Scientist: The target is a WGR domain-containing protein from Phyllobacteriaceae, possibly just one domain of it: MQDKSDPAVIVSDLCSRVTGGGVSVYIQIYRLEHETAWTLEVVDHEGASTVFDDKFETDQAALDAAMRVIEDEGIRTFVDDRSGTLH

The starting design is a nanobody: QVQLAETGGGLVQPGGARTLSCAASESLRNILSMGWYRQAPGKPRELVAEIFIAGFKRYGDSLKGRFTISRDNAANTVNLQMNNLAPEDTALYYCNARVLKGGKIENYWGQGTQVTVSS

Computed backbone of the complex, before any changes:
Amino acid sequence: MQDKSDPAVIVSDLCSRVTGGGVSVYIQIYRLEHETAWTLEVVDHEGASTVFDDKFETDQAALDAAMRVIEDEGIRTFVDDRSGTLH
Amino acid sequence: QVQLAETGGGLVQPGGARTLSCAASESLRNILSMGWYRQAPGKPRELVAEIFIAGFKRYGDSLKGRFTISRDNAANTVNLQMNNLAPEDTALYYCNARVLKGGKIENYWGQGTQVTVSS
């Protein structure tokens, strides 16, 4: 089957690089053009990816969730011994 | 199926420069990022550079600021400018694309292009 329906990715202006504790992470907020909810992915400086299971109604809600994890658990939660799923 | 084709490898003198290019076989409307990795004999593959769809760039720690990644969306290509090359940069360089399909991230890899820096 041809994949001629490959939808484009819509990327949020709220994507950001957050630096702390000697490391950087890259907060990626995006959705497919046909979806209404946003995906939150955090990529660490080594390229390991953490994709949140929950989707977000707004790109701001996605950013807020990432920043809350950083505040509550520390930025290194995304760097060391990654599980790829957060609570 | 996306295919990535690397060009620009070869033999280079220490202190020299090279540009690697990676072309995708088709338009990548659903790309999340493209990048370059390298593998020297007997070593694990390591990050060289990645450029995200949002325009952020990240580089491997060992590059000492000598490499620059850039993207040409019109040509579906990414380029890696490598400057001041040293024998430690000798490796097989792979292009990578991270693509969002059906809610999953799929990785596509080129076959690699060899860069050899002889002292």

How does it sit?

Colleague: All structures and effects on binding here come from prediction, not laboratory measurement. Numbering runs sequentially along each chain, without an antibody scheme.

The binder covers a face of the target's strands and neighbouring loops. Its CDR1 Arg29 hydrogen-bonds to the backbone of target Asp6 and Val9, rests on Ala8 and forms a salt bridge with Glu33. Binder Leu32 and Leu100 pack against target Val9 and Tyr30, while CDR2 reaches across to target Cys15, Tyr26 and Val43. In CDR3, Arg98 pairs with target Glu41.

Scientist: What about Asn30 to Gln in CDR1 with Ile53 to Arg in CDR2? Asn30 grazes target Asp6, Pro7 and Val9, and Ile53 packs on Val9 and Val11.

Colleague: Predicted affinity is much lower. Gln30 and Arg53 hydrogen-bond to the backbone of target Asp6 and Val9 respectively, but the pose shifts and binder Leu32 loses Val9. A long, charged side chain may suit those valines poorly.

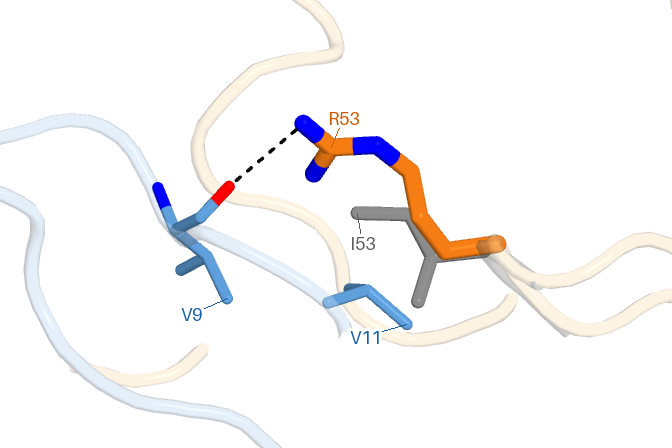
Ile53 to Arg near target Val9 and Val11, with the old side chain gray, the new one orange and target residues blue. Throughout, dashed lines are the polar contacts of just the one model drawn; the text goes by what most predictions agree on, which may be fewer bonds.

Scientist: Suppose Leu32 goes to Ser, Phe52 to Thr and Leu100 to Gly. Both leucines touch target Val9 and Tyr30, and Phe52 lies against Tyr26, Gln28 and Val43.

Colleague: That design is a far poorer predicted binder, with no reliable pose. Shrinking all these side chains probably removes too much hydrophobic packing.

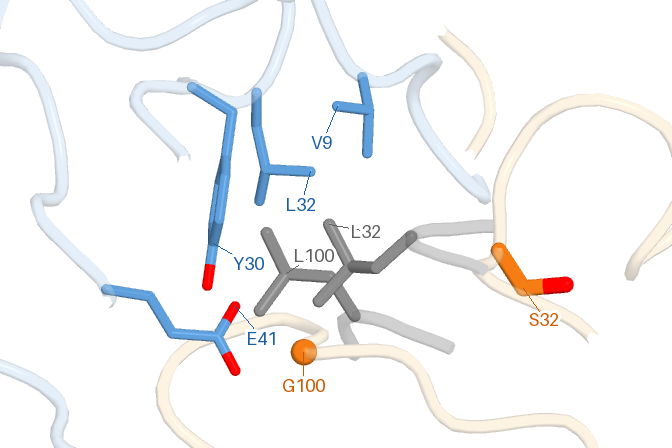
Leu100 to Gly and Leu32 to Ser, overlaid on the earlier pose, by target Val9, Tyr30, Leu32 and Glu41.

Scientist: And Ala54 to Gly in CDR2 with Lys101 to Arg in CDR3? Ala54 rests on target Cys15, and Lys101 only brushes Asp6.

Colleague: The pair is expected to enhance affinity, and this design becomes the template, the base for further substitutions. Arg101 packs against target Asp6 and forms a salt bridge, while Gly54 just skims Val11. Arginine's broad guanidinium group may reach the carboxylate more readily than lysine's amine, though glycine could contribute too.

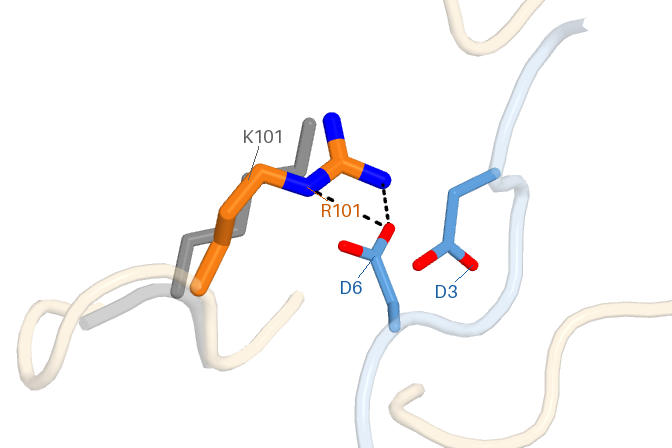
Lys101 to Arg beside target Asp3 and Asp6.

Scientist: How do Arg29 to Thr, Arg98 to Met and Leu100 to Tyr fare? The arginines pair with target Glu33 and Glu41, and Leu100 touches target Val9, Tyr30 and Leu32.

Colleague: They are predicted to be very harmful, and the binder's placement becomes uncertain. Neither threonine nor methionine can form a salt bridge, and tyrosine may fit the leucine's site badly.

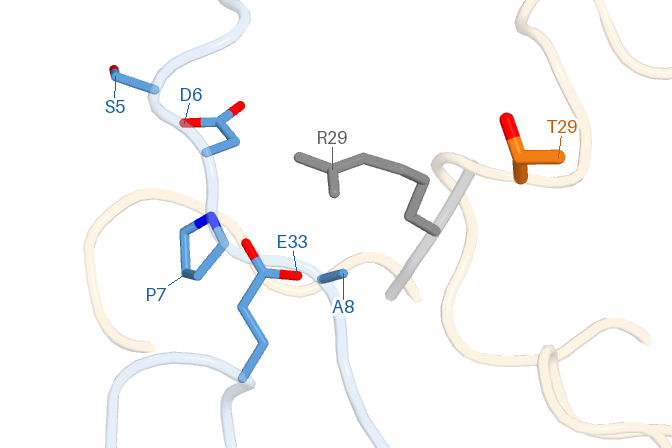
Arg29 to Thr near target Asp6, Ala8 and Glu33.

Scientist: Take Gly54 to Phe and Arg101 to Tyr. The glycine is barely in reach of target Val11, and the arginine pairs with Asp6.

Colleague: Expect that to hurt considerably; no dependable pose emerges. Tyrosine gives up the charge facing target Asp6, and a ring at position 54 may crowd the interface.

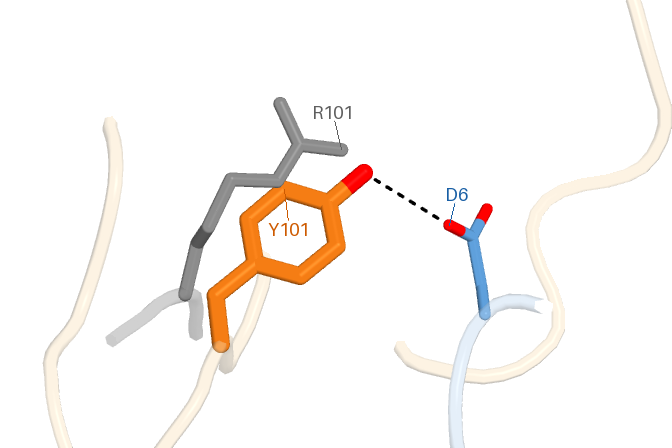
Arg101 to Tyr beside target Asp6.

Scientist: What of Arg29 to Asp with Ile53 to Met? Arg29 ties target Asp6, Ala8 and Val9 to Glu33, and Ile53 covers Val9 and Val11.

Colleague: Predicted affinity falls sharply, and the complex has no convincing arrangement. Aspartate would bring negative charge near target Asp6 and Glu33, making repulsion plausible. Methionine's share can't be separated.

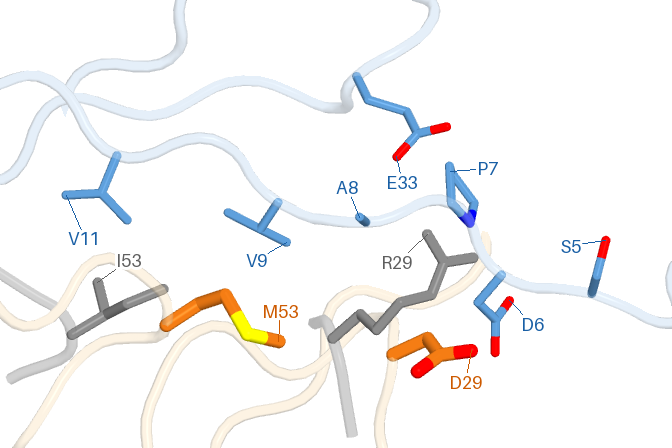
Arg29 to Asp and Ile53 to Met near target Asp6, Val9, Val11 and Glu33.

Scientist: Consider Leu32 to Tyr and Leu100 to Met, where the binder meets target Val9 and Tyr30.

Colleague: Together they are expected to reduce affinity greatly, with no trustworthy pose. Tyrosine is bulkier and methionine more flexible than leucine, so this patch may demand a particular shape.

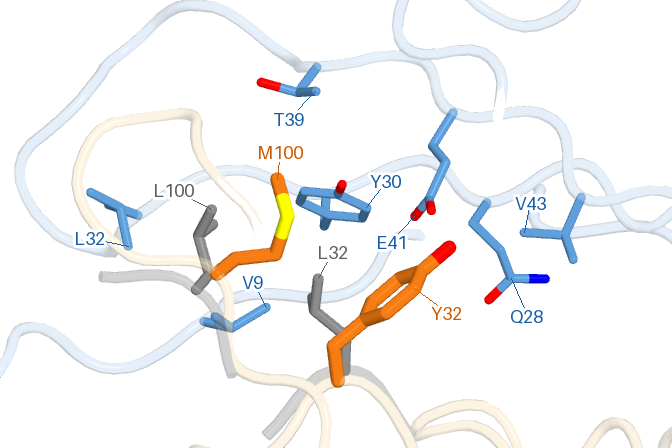
Leu32 to Tyr and Leu100 to Met, overlaid on the earlier pose, around target Val9, Tyr30 and Leu32.

Scientist: Then Asn30 to Thr, Leu32 to Ile and Leu100 to Val? In the template, Asn30 leans on target Asp6, and the leucines on Val9 and Tyr30.

Colleague: This is a much poorer predicted binder, again without a settled pose. All the new residues branch at the beta carbon, which could alter loop shape or reach even where hydrophobic character is preserved.

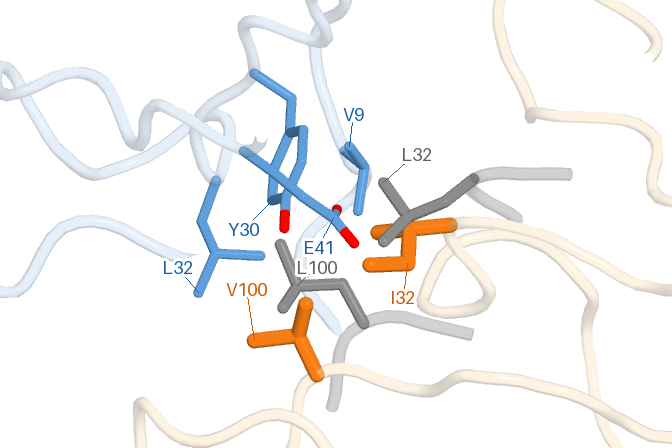
Leu32 to Ile and Leu100 to Val by target Val9, Tyr30 and Leu32.

Scientist: How about Phe52 to Tyr, Leu100 to Phe and Arg101 to Lys? Phe52 touches target Tyr26, Gln28 and Val43, Leu100 the Val9 patch, and Arg101 pairs with Asp6.

Colleague: The combination is predicted to be strongly harmful. Phe100 keeps the leucine's partners and adds target Thr39, but Tyr52 loses Tyr26, Lys101 touches Asp6 without a salt bridge, and binder Phe56 leaves Arg17. Those losses may outweigh the added packing.

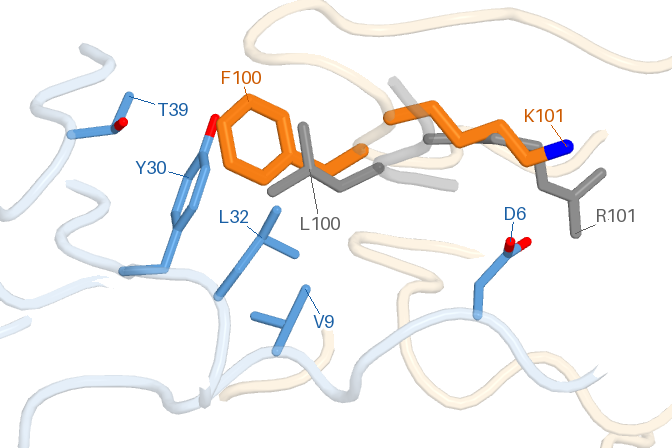
Leu100 to Phe and Arg101 to Lys near target Asp6, Val9, Tyr30, Leu32 and Thr39.

Scientist: And Glu26 to Asp, Phe52 to Ile and Ile53 to Leu? Glu26, in CDR1, has no lasting contact; Phe52 spans target Tyr26, Gln28 and Val43, and Ile53 the Val9 and Val11 pair.

Colleague: Predicted affinity is far lower. Binder Asp26 stays unengaged, Ile52 loses target Val43, and Leu53 trades Val9 for Gln28 and Tyr30. Binder Arg29 lets go of target Asp6, Ala8 and Val9, while Asn30 takes up that stretch. Reshaping CDR2 may therefore disturb CDR1's grip.

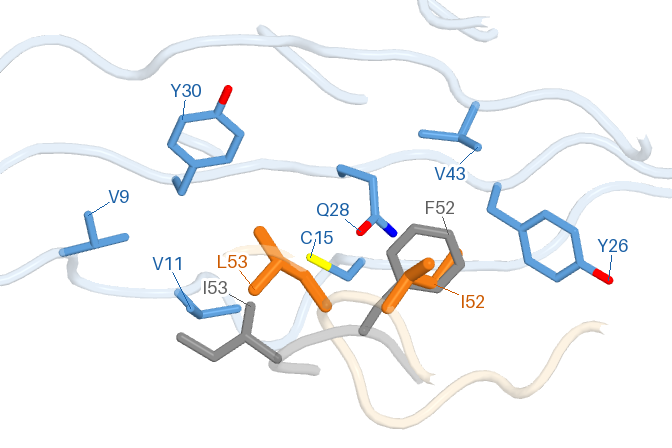
Ile53 to Leu and Phe52 to Ile among target Val9, Val11, Tyr26, Gln28, Tyr30 and Val43.

Scientist: What happens with Arg29 to Ala and Arg98 to Lys, the partners of target Glu33 and Glu41?

Colleague: They are expected to hurt badly, leaving the pose unresolved. Alanine can neither reach target Glu33 nor offer it a charge. Lysine stays positive, but may not reproduce arginine's geometry.

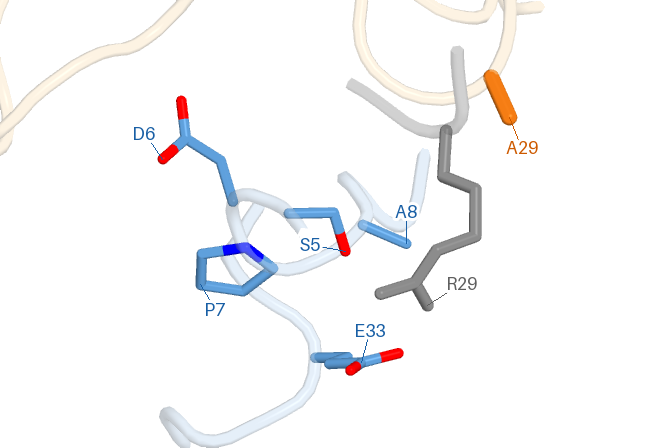
Arg29 to Ala near target Asp6, Ala8 and Glu33.

Scientist: Try Asn30 to Leu and Gly54 to Met. The asparagine rests on target Asp6, and the glycine hardly meets Val11.

Colleague: The result is a far poorer predicted binder. Leu30 still touches target Asp6, and Met54 packs on Val11, Cys15 and Gln28. However, binder Arg29 loses its bridge to Glu33 and Phe56 loses Arg17, so the added bulk may displace more useful contacts.

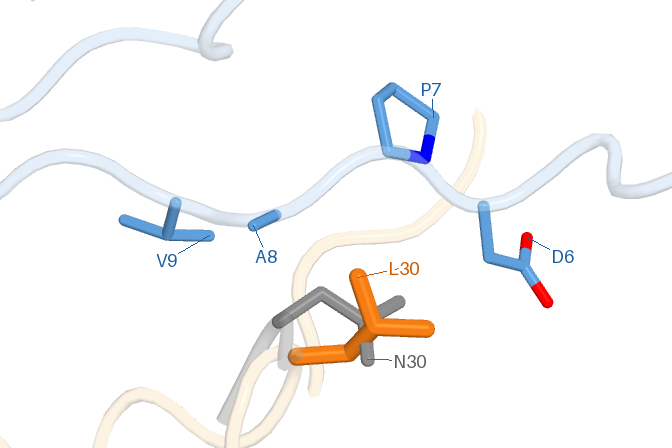
Asn30 to Leu beside target Asp6, Pro7, Ala8 and Val9.

Scientist: What about Glu26 to Leu with Asn30 to Glu? Of those binder residues, only Asn30 steadily touches the target, at Asp6.

Colleague: That is expected to reduce affinity substantially. Both new residues contact target Asp6, with Glu30 bringing a like charge close. Binder Arg29 loses its hold on Asp6, Ala8 and Glu33, perhaps because repulsion unsettles the loop.

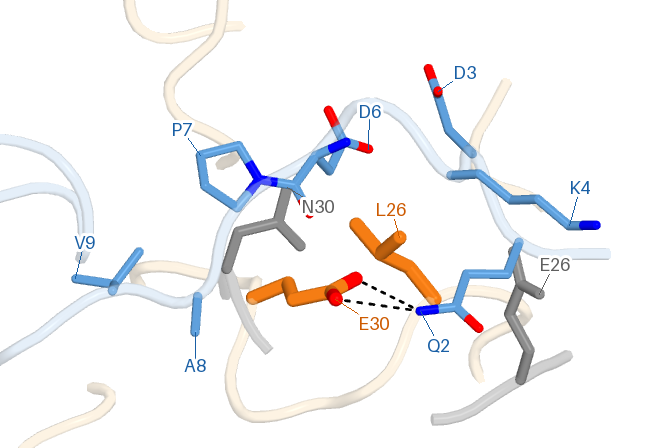
Asn30 to Glu and Glu26 to Leu along target Asp3, Lys4, Asp6 and Pro7.

Scientist: Suppose Leu32 goes to Ala, Arg98 to Lys and Leu100 to Gly. The leucines cover target Val9 and Tyr30, and Arg98 pairs with Glu41.

Colleague: Predicted affinity drops steeply, and no credible pose remains. Alanine and glycine would leave that hydrophobic patch largely uncovered, which could explain the drop whatever lysine does.

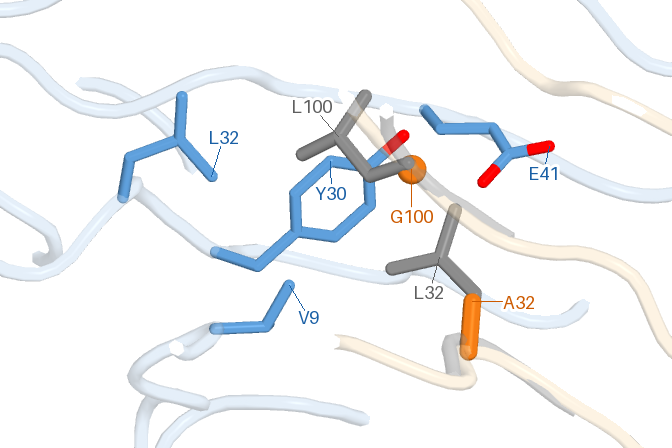
Leu100 to Gly and Leu32 to Ala, overlaid on the earlier pose, by target Val9, Tyr30, Leu32 and Glu41.

Scientist: And Phe52 to Leu, Arg58 to Leu and Val99 to Leu? Phe52 meets target Tyr26, Gln28 and Val43. Arg58, also in CDR2, packs on Tyr26 and hydrogen-bonds to the His45 backbone. Val99, in CDR3, has no persistent contact.

Colleague: These substitutions are predicted to be helpful, and the design becomes the template. Leu52 keeps the phenylalanine's partners, Leu58 keeps target Tyr26 without the hydrogen bond, and Leu99 stays off the target. The binder's framework Leu47 now touches target Glu46. Leucines may fit more snugly around Tyr26, but the contacts don't single out a cause.

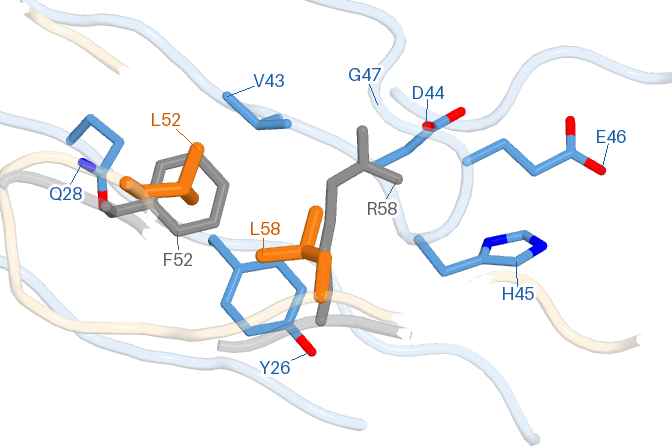
Arg58 to Leu and Phe52 to Leu near target Tyr26, Gln28, Val43 and His45.

Scientist: How about Gly54 to Ala with Leu58 to Glu? Gly54 now skims target Val11 and Gln28, and Leu58 lies on Tyr26.

Colleague: Predicted affinity is lower. Ala54 touches target Cys15 and Glu58 still meets Tyr26, but binder Phe56 loses Arg17. Glutamate may be unwelcome near the target's acidic Asp44 and Glu46, or alanine's methyl may nudge CDR2.

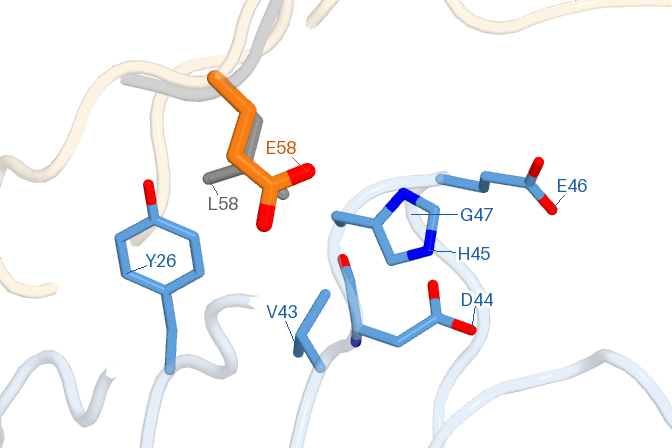
Leu58 to Glu near target Tyr26, Asp44 and Glu46.

Scientist: Which design comes out best overall?

Colleague: The one carrying Phe52 to Leu, Ala54 to Gly, Arg58 to Leu, Val99 to Leu and Lys101 to Arg. It is a far better predicted binder than the start, with a confidently modelled interface: QVQLAETGGGLVQPGGARTLSCAASESLRNILSMGWYRQAPGKPRELVAEILIGGFKLYGDSLKGRFTISRDNAANTVNLQMNNLAPEDTALYYCNARLLRGGKIENYWGQGTQVTVSS

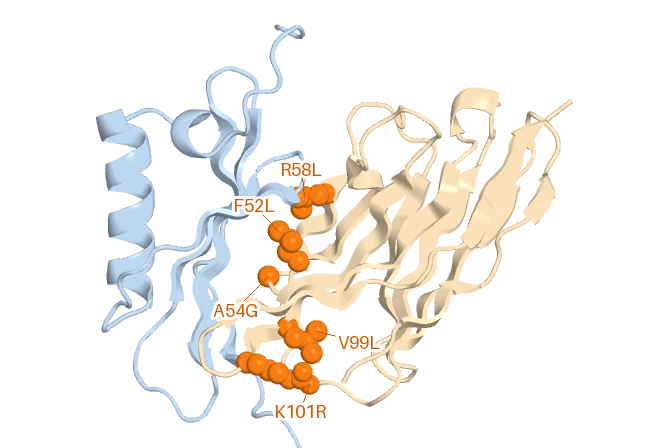
The whole final complex, with the target pale blue, the binder pale orange and side chains that differ from the start as orange spheres.

Scientist: So what does this target want from a binder?

Colleague: The substitutions came in groups, so each position's role is inferred. The predictions favor arginines at binder positions 29, 98 and 101, facing target Glu33, Glu41 and Asp6. They favor leucines at 32 and 100 over target Val9 and Tyr30, and Ile53 against Val9 and Val11. Around target Tyr26, they favor Leu52, Leu58 and Phe56, the latter also reaching Cys15, Ser16 and Arg17. Binder Gly54 stays small, and Asn30 offers target Asp6 a neutral hydrogen-bonding partner.

They disfavor acidic side chains at binder positions 29, 30 and 58, bulk at 54, and shrinking or reshaping the leucines at 32 and 100. They also argue against adding contacts at the expense of Arg29's hold on the target's backbone and Glu33.